# Reshaping an antibody against a Duganella DUF2249 protein

The target is a DUF2249 domain-containing protein from Duganella: MNSALAPGASSRLLDVGGLEPPEPMVRILEALDTLAPPERLRVLIDREPVPLYRILLRNGYQYHSAVTDEQRYQVTIWLADGA

The starting antibody Fv, with heavy (H:) and light (L:) chains each numbered sequentially, is: VH: QVQLPESGPRLVKPSETLSLTCSVSGESISILAYIWTWIRQHPGKGLEWIGNIFSPDFIDYSPSLKTRLTISIDTSKNQFYLRLNSATAADTAVYYCARGILPFSSRPPYYEGMEVWGQGTTVTVSS VL: DIVMTQSPLSLPVTPGEPASISCRSSQSVLLGNTYNFLDWYLQKPGQSPQLLIYLASYRASGVPDRFSGSGSGTYFTLKISRVEAEDVGVYYCMQNLLVPDTFGQGTKVEIK

Backbone model:
Amino acid sequence: MNSALAPGASSRLLDVGGLEPPEPMVRILEALDTLAPPERLRVLIDREPVPLYRILLRNGYQYHSAVTDEQRYQVTIWLADGA
Amino acid sequence: QVQLPESGPRLVKPSETLSLTCSVSGESISILAYIWTWIRQHPGKGLEWIGNIFSPDFIDYSPSLKTRLTISIDTSKNQFYLRLNSATAADTAVYYCARGILPFSSRPPYYEGMEVWGQGTTVTVSS
Amino acid sequence: DIVMTQSPLSLPVTPGEPASISCRSSQSVLLGNTYNFLDWYLQKPGQSPQLLIYLASYRASGVPDRFSGSGSGTYFTLKISRVEAEDVGVYYCMQNLLVPDTFGQGTKVEIK
């Protein structure tokens, strides 16, 4: 069941576009330290962050990655319940 | 140029804690630029992954060892550590530390394997 | 745990001839339809392991071009186009997609 858009649900936007590696990864990992349900982290980034996906999968996060209209990537990240 | 010497007691008694240090030389340790890994190899056997650390908050442990295992990092000493409590003879092995890169290259792919390994240190768990 | 199965376990070779080692995983190591989280390592006699191939097909720095990796999903191959005497040792595949990271049993390559 998708409960997106519930009143009071929080999401935090992190735009790491224009930053040179490793700064995008550093910023994302720092933000993940404080992420807790039901909050979602929305990341905007210039290149597909394949190394991040492995880290997320191994650490109990779920994600959705999509290419935006501007040829950037939006990666939405959340903790799986019970993780 | 980068070297990862392992150190610690070579003989550990059963039920005691196996503690190893990986000292990084030739560059400064950086928590989120690299993946720091412990691997072991039992006598006459293949390789077994123990766990890895990216940062104090992002640590992966082998599930079979997790209840006894702590991996940690100290950037001020340029070292990362393995502690394995309640040692048994089954923990007798050569222990390696290794470094993988979270690549900062401009070219894909952005992840590389364990490209630097220590020389290995033999730990025997025996009464 | 993802089980990695290598074949053959022992591979006697003649220098100058090709060699091939296979690795099968009990489940896919492909992420995002793009990257296979599968490495190949060589452990020469008396030495620490060294990385040969990462992400199934990328050669590590300093590794000669006679080594190549291929495959996707659950089946992977390491090829040596012309074996040299220095290539003897035990070859391991490893997946690092899912915890725990797991190695194959090893393939011992030796001169016959």
């Amino acid at each position: 069941m998708n409960s997106a858009l519930a009143p009071g649900a929080s999401s935090r936007l992190l735009d790491v576009g224009g930053l040179e590696p490793p700064e995008p990864m550093v910023r994302i990992l720092e933000a993940l330290d404080t992420l807790a349900p039901p909050e979602r982290l929305r990341v905007l980034i210039d290149r597909e962050p394949v190394p991040l996906y492995r880290i997320l999968l191994r650490n109990g996060y779920q994600y959705h990655s999509a290419v935006t209209d501007e040829q950037r990537y939006q990666v939405t990240i959340w903790l799986a319940d019970g993780a | 140029q980068v070297q990862l010497p392992e150190s610690g007691p070579r003989l550990v008694k059963p039920s005691e804690t196996l503690s190893l240090t990986c000292s990084v030389s030739g560059e400064s340790i950086s928590i989120l630029a690299y993946i720091w890994t412990w691997i072991r190899q039992h006598p006459g056997k293949g390789l077994e992954w123990i766990g890895n650390i990216f940062s104090p908050d992002f640590i992966d442990y082998s599930p079979s060892l997790k209840t006894r295992l702590t991996i940690s990092i100290d950037t001020s000493k340029n070292q990362f550590y393995l502690r394995l409590n309640s040692a048994t003879a089954a923990d007798t092995a050569v222990y390696y530390c290794a470094r993988g890169i979270l690549p900062f290259s401009s070219r894909p792919p952005y992840y590389e394997g364990m490209e630097v390994w220590g020389q290995g240190t033999t730990v025997t768990v025996s009464s | 745990d993802i089980v990695m199965t290598q074949s053959p376990l022992s591979l006697p070779v003649t220098p100058g001839e090709p060699a091939s080692i296979s690795c099968r995983s009990s489940q896919s190591v492909l992420l995002g339809n793009t990257y296979n989280f599968l490495d190949w390592y060589l452990q020469k006699p008396g030495q620490s392991p060294q990385l040969l191939i990462y992400l199934a097909s990328y050669r590590a720095s300093g590794v000669p071009d006679r080594f190549s990796g291929s495959g996707s999903g659950t089946y992977f191959t390491l090829k040596i186009s012309r074996v040299e005497a220095e290539d003897v040792g035990v070859y391991y595949c490893m997946q690092n997609l899912l915890v725990p990271d797991t190695f194959g049993q090893g393939t011992k390559v030796e001169i016959k």

All structures and binding outcomes here come from computation, not from measurement.

## 1. What does H:Ile59Thr do?

H:Ile59Thr is predicted to be neutral, so the starting design remains the template for further swaps. This CDR-H2 isoleucine only grazes the target's Asn59 (target residues carry no prefix), and the smaller, more polar threonine does the same. With so little contact, there is probably little to gain or lose.

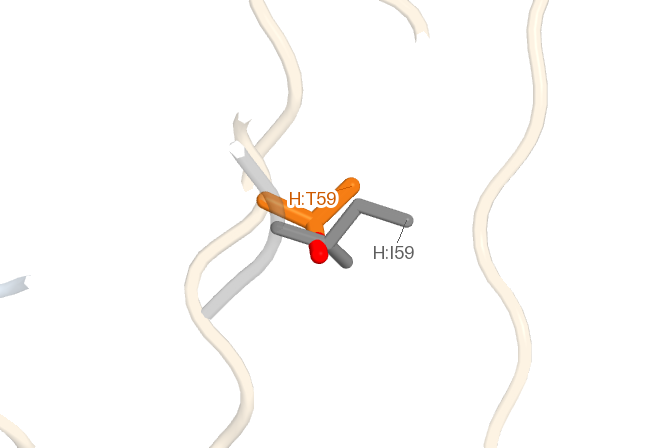
H:Ile59Thr, with the old side chain in gray and the new one in orange; target residues, blue in these close-ups, are too distant to appear. In every panel, a dashed line is a polar contact in that particular model; the discussion ignores those that don't recur across predictions.

## 2. How do L:Leu97Phe and L:Asp101Pro fare?

With L:Leu97Phe and L:Asp101Pro, computed binding goes down, and the template stays. In CDR-L3, L:Leu97 lightly brushes Arg54, Leu57 and Arg58, while L:Asp101 forms a salt bridge with Arg58. The variant cannot be placed reliably on the target. Proline has no charge to offer the arginine, which is a plausible cause, though the bulkier phenylalanine may contribute.

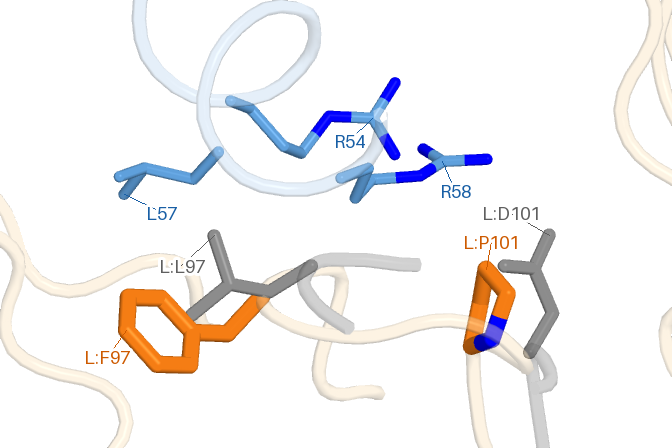
L:Leu97Phe and L:Asp101Pro near target Arg54, Leu57 and Arg58.

## 3. What comes of H:Phe58Tyr and H:Pro103Ile?

The predicted effect of H:Phe58Tyr with H:Pro103Ile is positive, and this variant becomes the template. In CDR-H2, H:Phe58 lies against Leu29, Ile55 and Asn59, whereas the tyrosine keeps only Leu29. In CDR-H3, a proline with no steady contact gives way to an isoleucine resting on Pro21 and Pro49.

H:Ser105 also gains a backbone hydrogen bond to Arg47, and H:Asp57 no longer sits near the like-charged Asp33. Added nonpolar contact and reduced repulsion could both help, but neither swap can be credited alone.

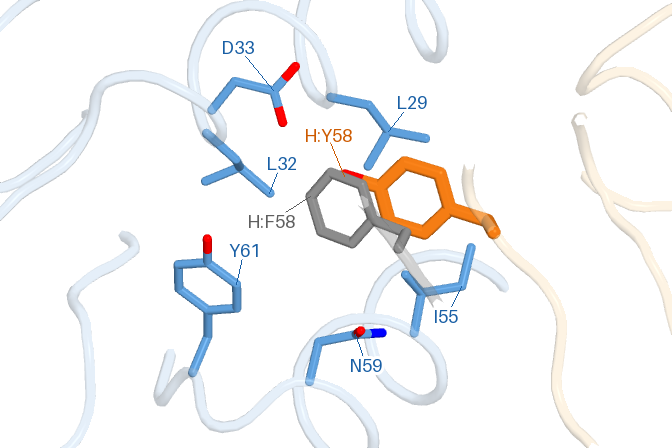
H:Phe58Tyr among target Leu29, Asp33, Ile55 and Asn59.

## 4. What happens with H:Tyr110Met and L:Val99Gly?

Together, H:Tyr110Met and L:Val99Gly are predicted to be deleterious, and neither is kept. The CDR-H3 tyrosine leans on Arg47 and Glu48, while methionine merely skims Val50 and Pro51. In CDR-L3, glycine gives up most of valine's contact with Arg58, and L:Leu97 loses its hold on Leu57. CDR-H2 picks up contacts with Met25, Leu29 and Arg54, apparently too little to compensate.

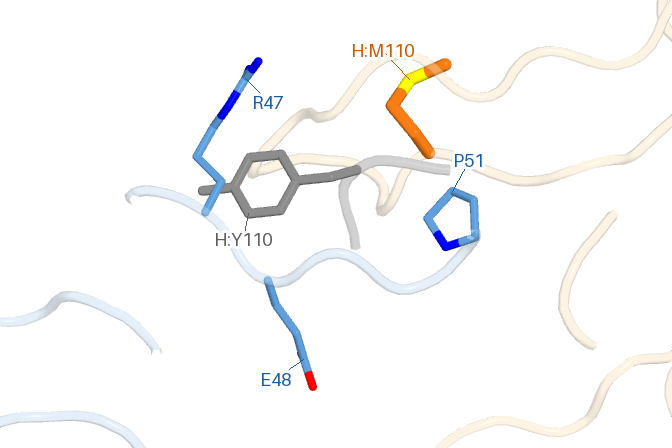
H:Tyr110Met beside target Arg47, Glu48 and Pro51.

## 5. What does H:Leu102Pro change?

H:Leu102Pro is predicted to be beneficial and joins the template. The local contact actually shrinks: leucine sits against Pro51, and proline hardly reaches it. The gains come in CDR-H2, where H:Asn52 hydrogen-bonds to Arg54, H:Phe54 meets Leu29 and H:Tyr58 meets Asn59. Proline restricts the backbone, so it may hold CDR-H3 in a shape that lets the neighboring loop settle closer.

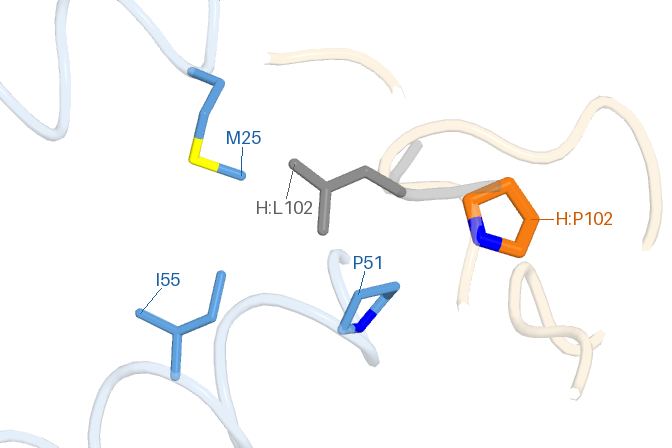
H:Leu102Pro with target Met25, Pro51 and Ile55.

## 6. What about H:Ile103Lys, H:Tyr110Glu, L:Gly32Tyr and L:Leu97Trp?

Combining H:Ile103Lys, H:Tyr110Glu, L:Gly32Tyr and L:Leu97Trp sends computed binding sharply down, so the template holds. There, H:Ile103 contacts Met25, H:Tyr110 contacts Arg47, and L:Gly32 in CDR-L1 just reaches Tyr63. L:Leu97 rests on Leu57 and makes a backbone hydrogen bond to Arg58.

No dependable arrangement emerges for the variant. A charge beside nonpolar Met25 could be costly, as could large rings on the light chain, but the causes cannot be separated.

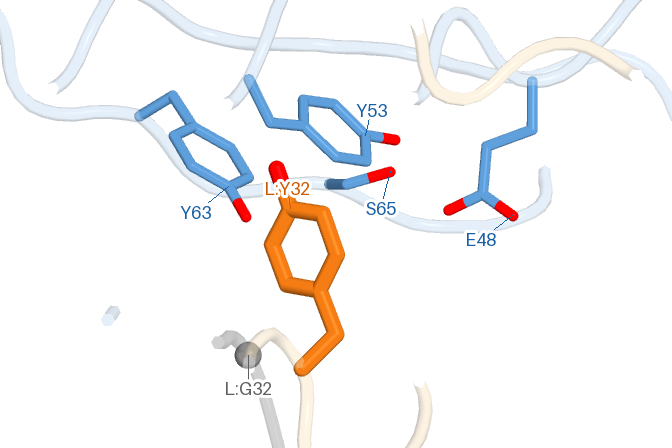
L:Gly32Tyr, laid onto the template's pose, near target Glu48, Tyr53 and Tyr63.

## 7. Where do H:Phe54Val and L:Leu97Tyr lead?

H:Phe54Val plus L:Leu97Tyr has a strongly negative predicted effect and is set aside. The CDR-H2 phenylalanine spans a hydrophobic patch of Met25, Leu29 and Ile55. Valine is also nonpolar but seems too short, making no lasting contact. L:Tyr97 still meets Leu57 but lacks the backbone hydrogen bond to Arg58, so both chains lose something.

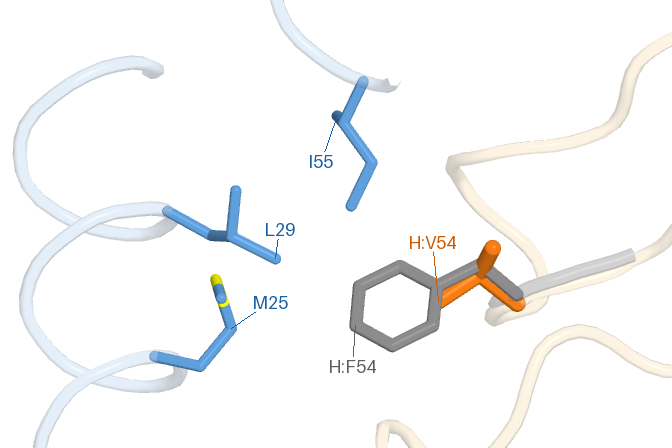
H:Phe54Val facing target Met25, Leu29 and Ile55.

## 8. What is the effect of H:Tyr111Arg?

Computed binding falls steeply with H:Tyr111Arg alone, and the tyrosine stays. Its ring, in CDR-H3, lies against Val50 and Pro51, whereas the arginine variant has no well-defined position on the target. A flexible, charged side chain is probably a poor substitute for a flat ring on this nonpolar surface.

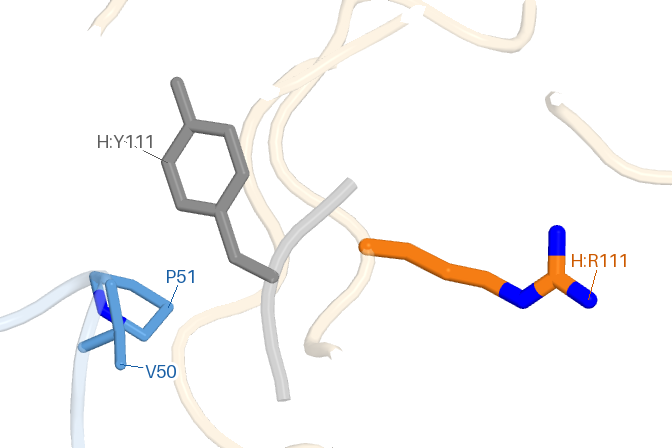
H:Tyr111Arg next to target Val50 and Pro51.

## 9. How do H:Phe104Tyr and H:Pro109Ser perform?

The CDR-H3 pair H:Phe104Tyr and H:Pro109Ser is predicted to be highly deleterious, leaving the template unchanged. H:Phe104 covers Pro21, Pro22 and Met25, but here the tyrosine retains only Pro21. Serine loses proline's faint contact with Val50, and H:Tyr111 slips off Val50 too. The loop may have become less well organized, though this variant cannot show which swap is responsible.

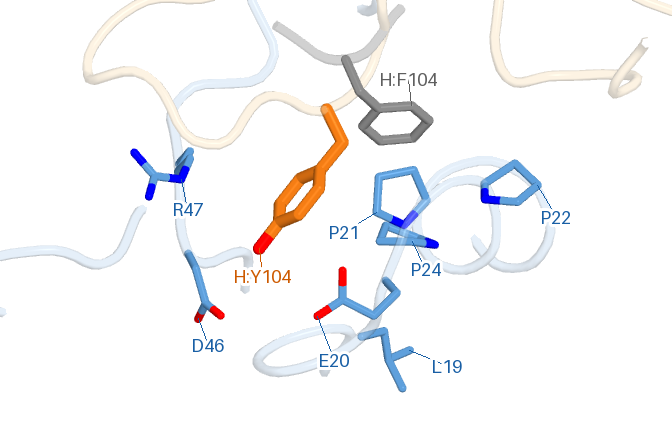
H:Phe104Tyr near target Pro21, Pro22, Pro24 and Arg47.

## 10. What does H:Pro109Ile do?

On its own, H:Pro109Ile has a large negative predicted effect and is dropped. The proline only brushes Val50, yet with isoleucine the complex cannot be modelled with confidence. So slight a contact does not explain the loss. More likely the proline shapes CDR-H3, which would also fit the serine result in variant 9.

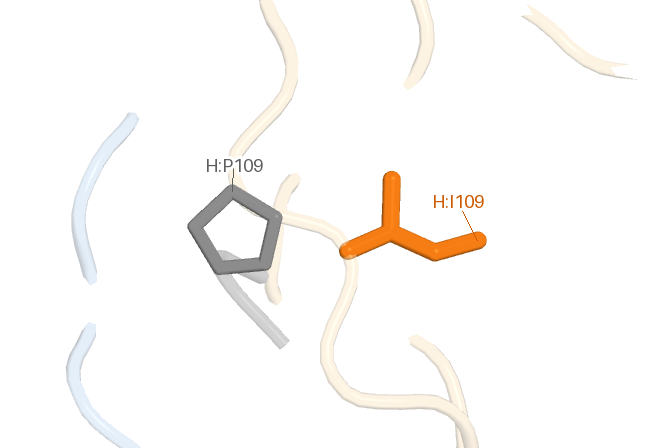
H:Pro109Ile laid onto the template's pose, with no target residue near enough to draw.

## 11. What follows from H:Asp60His, H:Ile101Leu, L:Tyr35Ser and L:Asn96Asp?

With H:Asp60His, H:Ile101Leu, L:Tyr35Ser and L:Asn96Asp, computed binding drops a long way, and none is carried forward. In CDR-H2, histidine trades aspartate's salt bridge with Arg58 for hydrogen bonds to that residue's backbone and to Asn59. In CDR-H3, leucine loses isoleucine's contacts with Pro51 and Arg54. In CDR-L1, serine gives up tyrosine's hydrogen bond to Glu48 and its packing against Glu48 and Val50.

L:Asp96, in CDR-L3, keeps the backbone hydrogen bonds to Arg54 and Arg58 and adds a salt bridge with Arg54. Any benefit seems swamped by the losses, which include the H:Ser105 bond to Arg47.

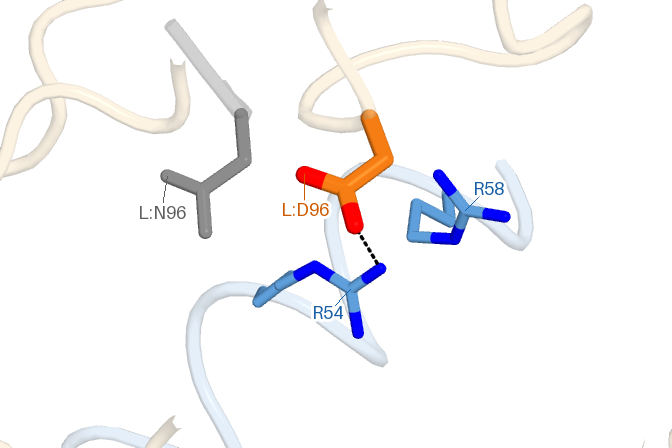
L:Asn96Asp with target Arg54 and Arg58.

## 12. How does the antibody respond to L:Tyr35Leu and L:Leu98Phe?

L:Tyr35Leu with L:Leu98Phe is predicted to be very deleterious, so the template persists. L:Tyr35 engages Glu48 and Val50, and L:Leu98 in CDR-L3 sits against Leu57, but the variant's placement is uncertain. Leucine, like the serine in variant 11, cannot reproduce a ring with a hydrogen-bonding tip. That may matter, though neither replacement is tested alone.

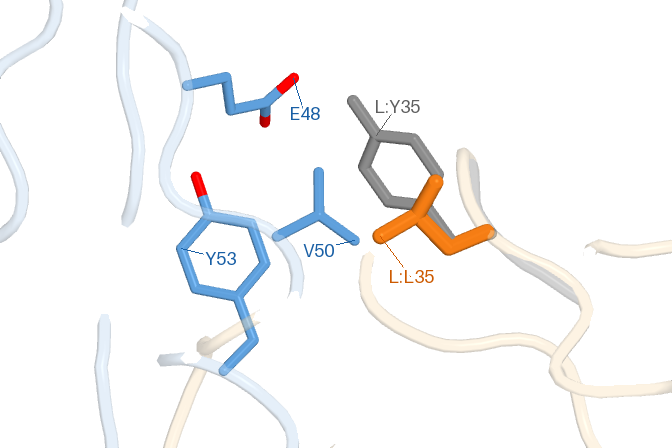
L:Tyr35Leu, laid onto the template's pose, by target Glu48, Val50 and Tyr53.

## 13. What do H:Leu32Gly and H:Ala33Gln bring?

The predicted effect of H:Leu32Gly and H:Ala33Gln is strongly negative, and both are discarded. In CDR-H1, H:Leu32 nestles against Val26 and Leu29, while H:Ala33 has no consistent partner. The variant yields no trustworthy complex. Glycine removes a hydrophobic side chain that suits this patch, and the larger glutamine might also disturb the loop.

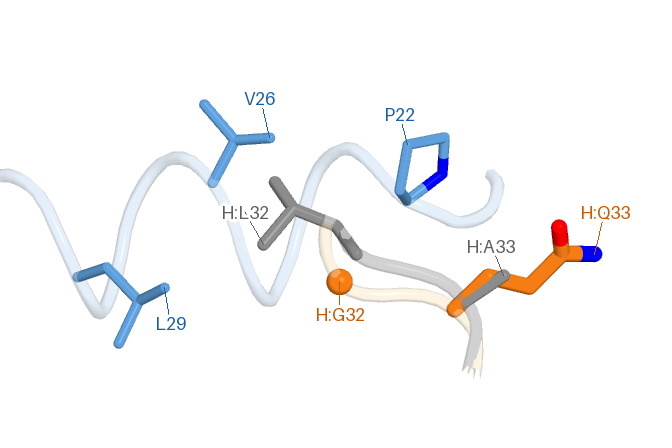
H:Leu32Gly and H:Ala33Gln, laid onto the template's pose, near target Pro22, Val26 and Leu29.

## 14. What about H:Tyr58Arg, H:Phe104Tyr, H:Tyr110Ser and H:Met114Glu?

Computed binding goes up with H:Tyr58Arg, H:Phe104Tyr, H:Tyr110Ser and H:Met114Glu, and all four enter the template. H:Arg58 keeps the contacts with Leu29 and Asn59, gives up Ile55 and adds a salt bridge with Asp33. H:Tyr104 leaves Pro22 but retains Pro21 and Met25, extends to Pro24, Ile45, Arg47 and Pro49, and hydrogen-bonds to the Arg47 backbone.

H:Ser110 abandons Arg47, and position 114 of CDR-H3 makes no steady contact before or after. Elsewhere, H:Leu32 gains Met25, H:Ile103 gains Pro51 and L:Leu55 gains Val50, while H:Asn52 and H:Ile101 release Arg54.

The same H:Tyr104 makes far less contact in variant 9. Perhaps it needs H:Pro109 intact, or room freed by the small H:Ser110. No single swap is isolated here.

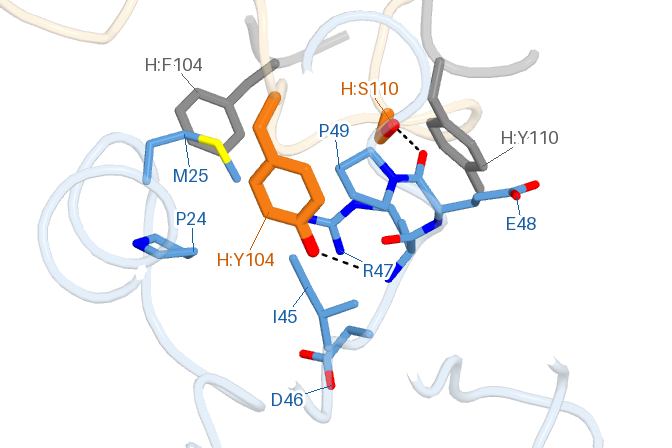
H:Phe104Tyr and H:Tyr110Ser around target Pro24, Met25, Ile45, Arg47 and Pro49.

## 15. How do H:Leu32Arg, H:Ala33Gly, H:Ser106Leu and L:Leu98Ala fare?

H:Leu32Arg, H:Ala33Gly, H:Ser106Leu and L:Leu98Ala together are predicted to be severely deleterious, and the template stands. H:Arg32 keeps Val26 and Leu29 and forms a salt bridge with Asp33, but loses Met25. Position 33 trades a glancing contact with Pro22 for equally light ones with Met25 and Leu29. In CDR-H3, position 106 moves from Pro21 to Pro51, and L:Ala98 no longer brushes Leu57.

The antibody shifts on the target: H:Phe54 and H:Arg58 leave Leu29, and H:Tyr104 leaves Pro24. The new contacts apparently fail to repay that disturbed packing.

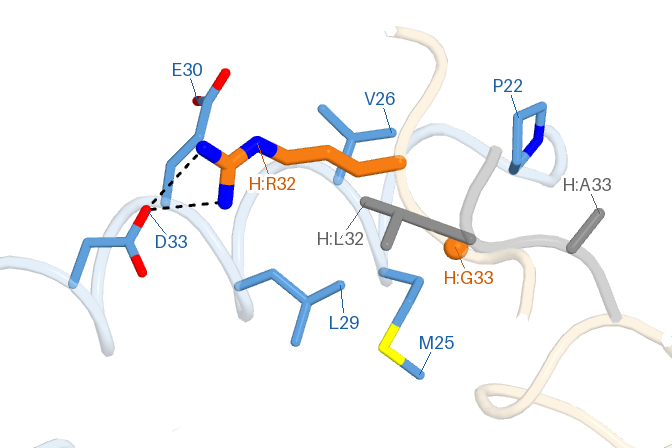
H:Leu32Arg and H:Ala33Gly near target Met25, Val26, Leu29 and Asp33.

## What does this target want from a binder?

Variant 14 is the best design, with a confidently modelled interface and predicted binding far above the start. It carries H:Phe58Arg, H:Leu102Pro, H:Pro103Ile, H:Phe104Tyr, H:Tyr110Ser and H:Met114Glu.

Its sequence is: VH: QVQLPESGPRLVKPSETLSLTCSVSGESISILAYIWTWIRQHPGKGLEWIGNIFSPDRIDYSPSLKTRLTISIDTSKNQFYLRLNSATAADTAVYYCARGIPIYSSRPPSYEGEEVWGQGTTVTVSS VL: DIVMTQSPLSLPVTPGEPASISCRSSQSVLLGNTYNFLDWYLQKPGQSPQLLIYLASYRASGVPDRFSGSGSGTYFTLKISRVEAEDVGVYYCMQNLLVPDTFGQGTKVEIK

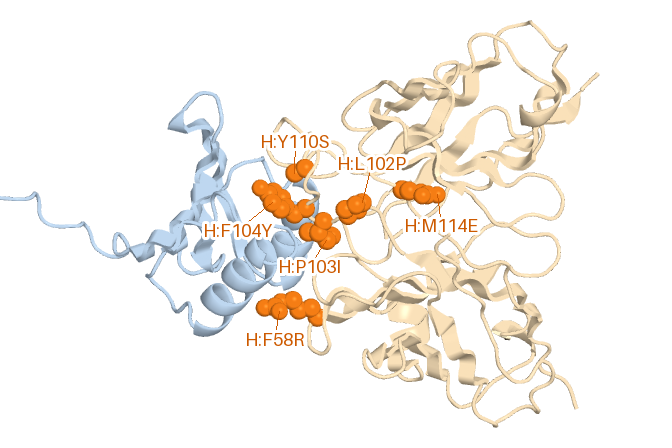
The final complex, with the target in pale blue, the antibody in pale orange and the changed side chains as orange spheres.

The predictions favor sizeable hydrophobic side chains over the helical patch of Met25, Val26, Leu29 and Ile55, supplied by H:Leu32, H:Ile35 and H:Phe54. At its edge, H:Arg58 pairs with Asp33. In CDR-H3, they favor nonpolar H:Ile103 against Met25, Pro51 and Leu52, and aromatic H:Tyr104 between Pro21 and Pro49, with it and H:Ser105 hydrogen-bonding to Arg47. Prolines at H:102 and H:109 appear to support this loop, and H:Tyr111 is best kept, though it is not a main contact in the final model.

The target's Arg58 is best met by the acidic H:Asp60 and L:Asp101, backbone hydrogen bonds from L:Asn96 and L:Leu97, and packing from L:Val99. L:Tyr35 suits Glu48 and Val50, while L:Leu31 covers Tyr53 and Tyr63, and L:Phe37 covers Arg54.

The clearest swaps to avoid are H:Tyr111Arg and H:Pro109Ile, each strongly unfavorable alone. With less certainty, since they come in combinations, the predictions also disfavor aromatic rings at L:97, replacing H:Leu32, shrinking H:Phe54 or L:Tyr35, and removing the acids beside Arg58. New salt bridges look worthwhile only when the surrounding packing survives.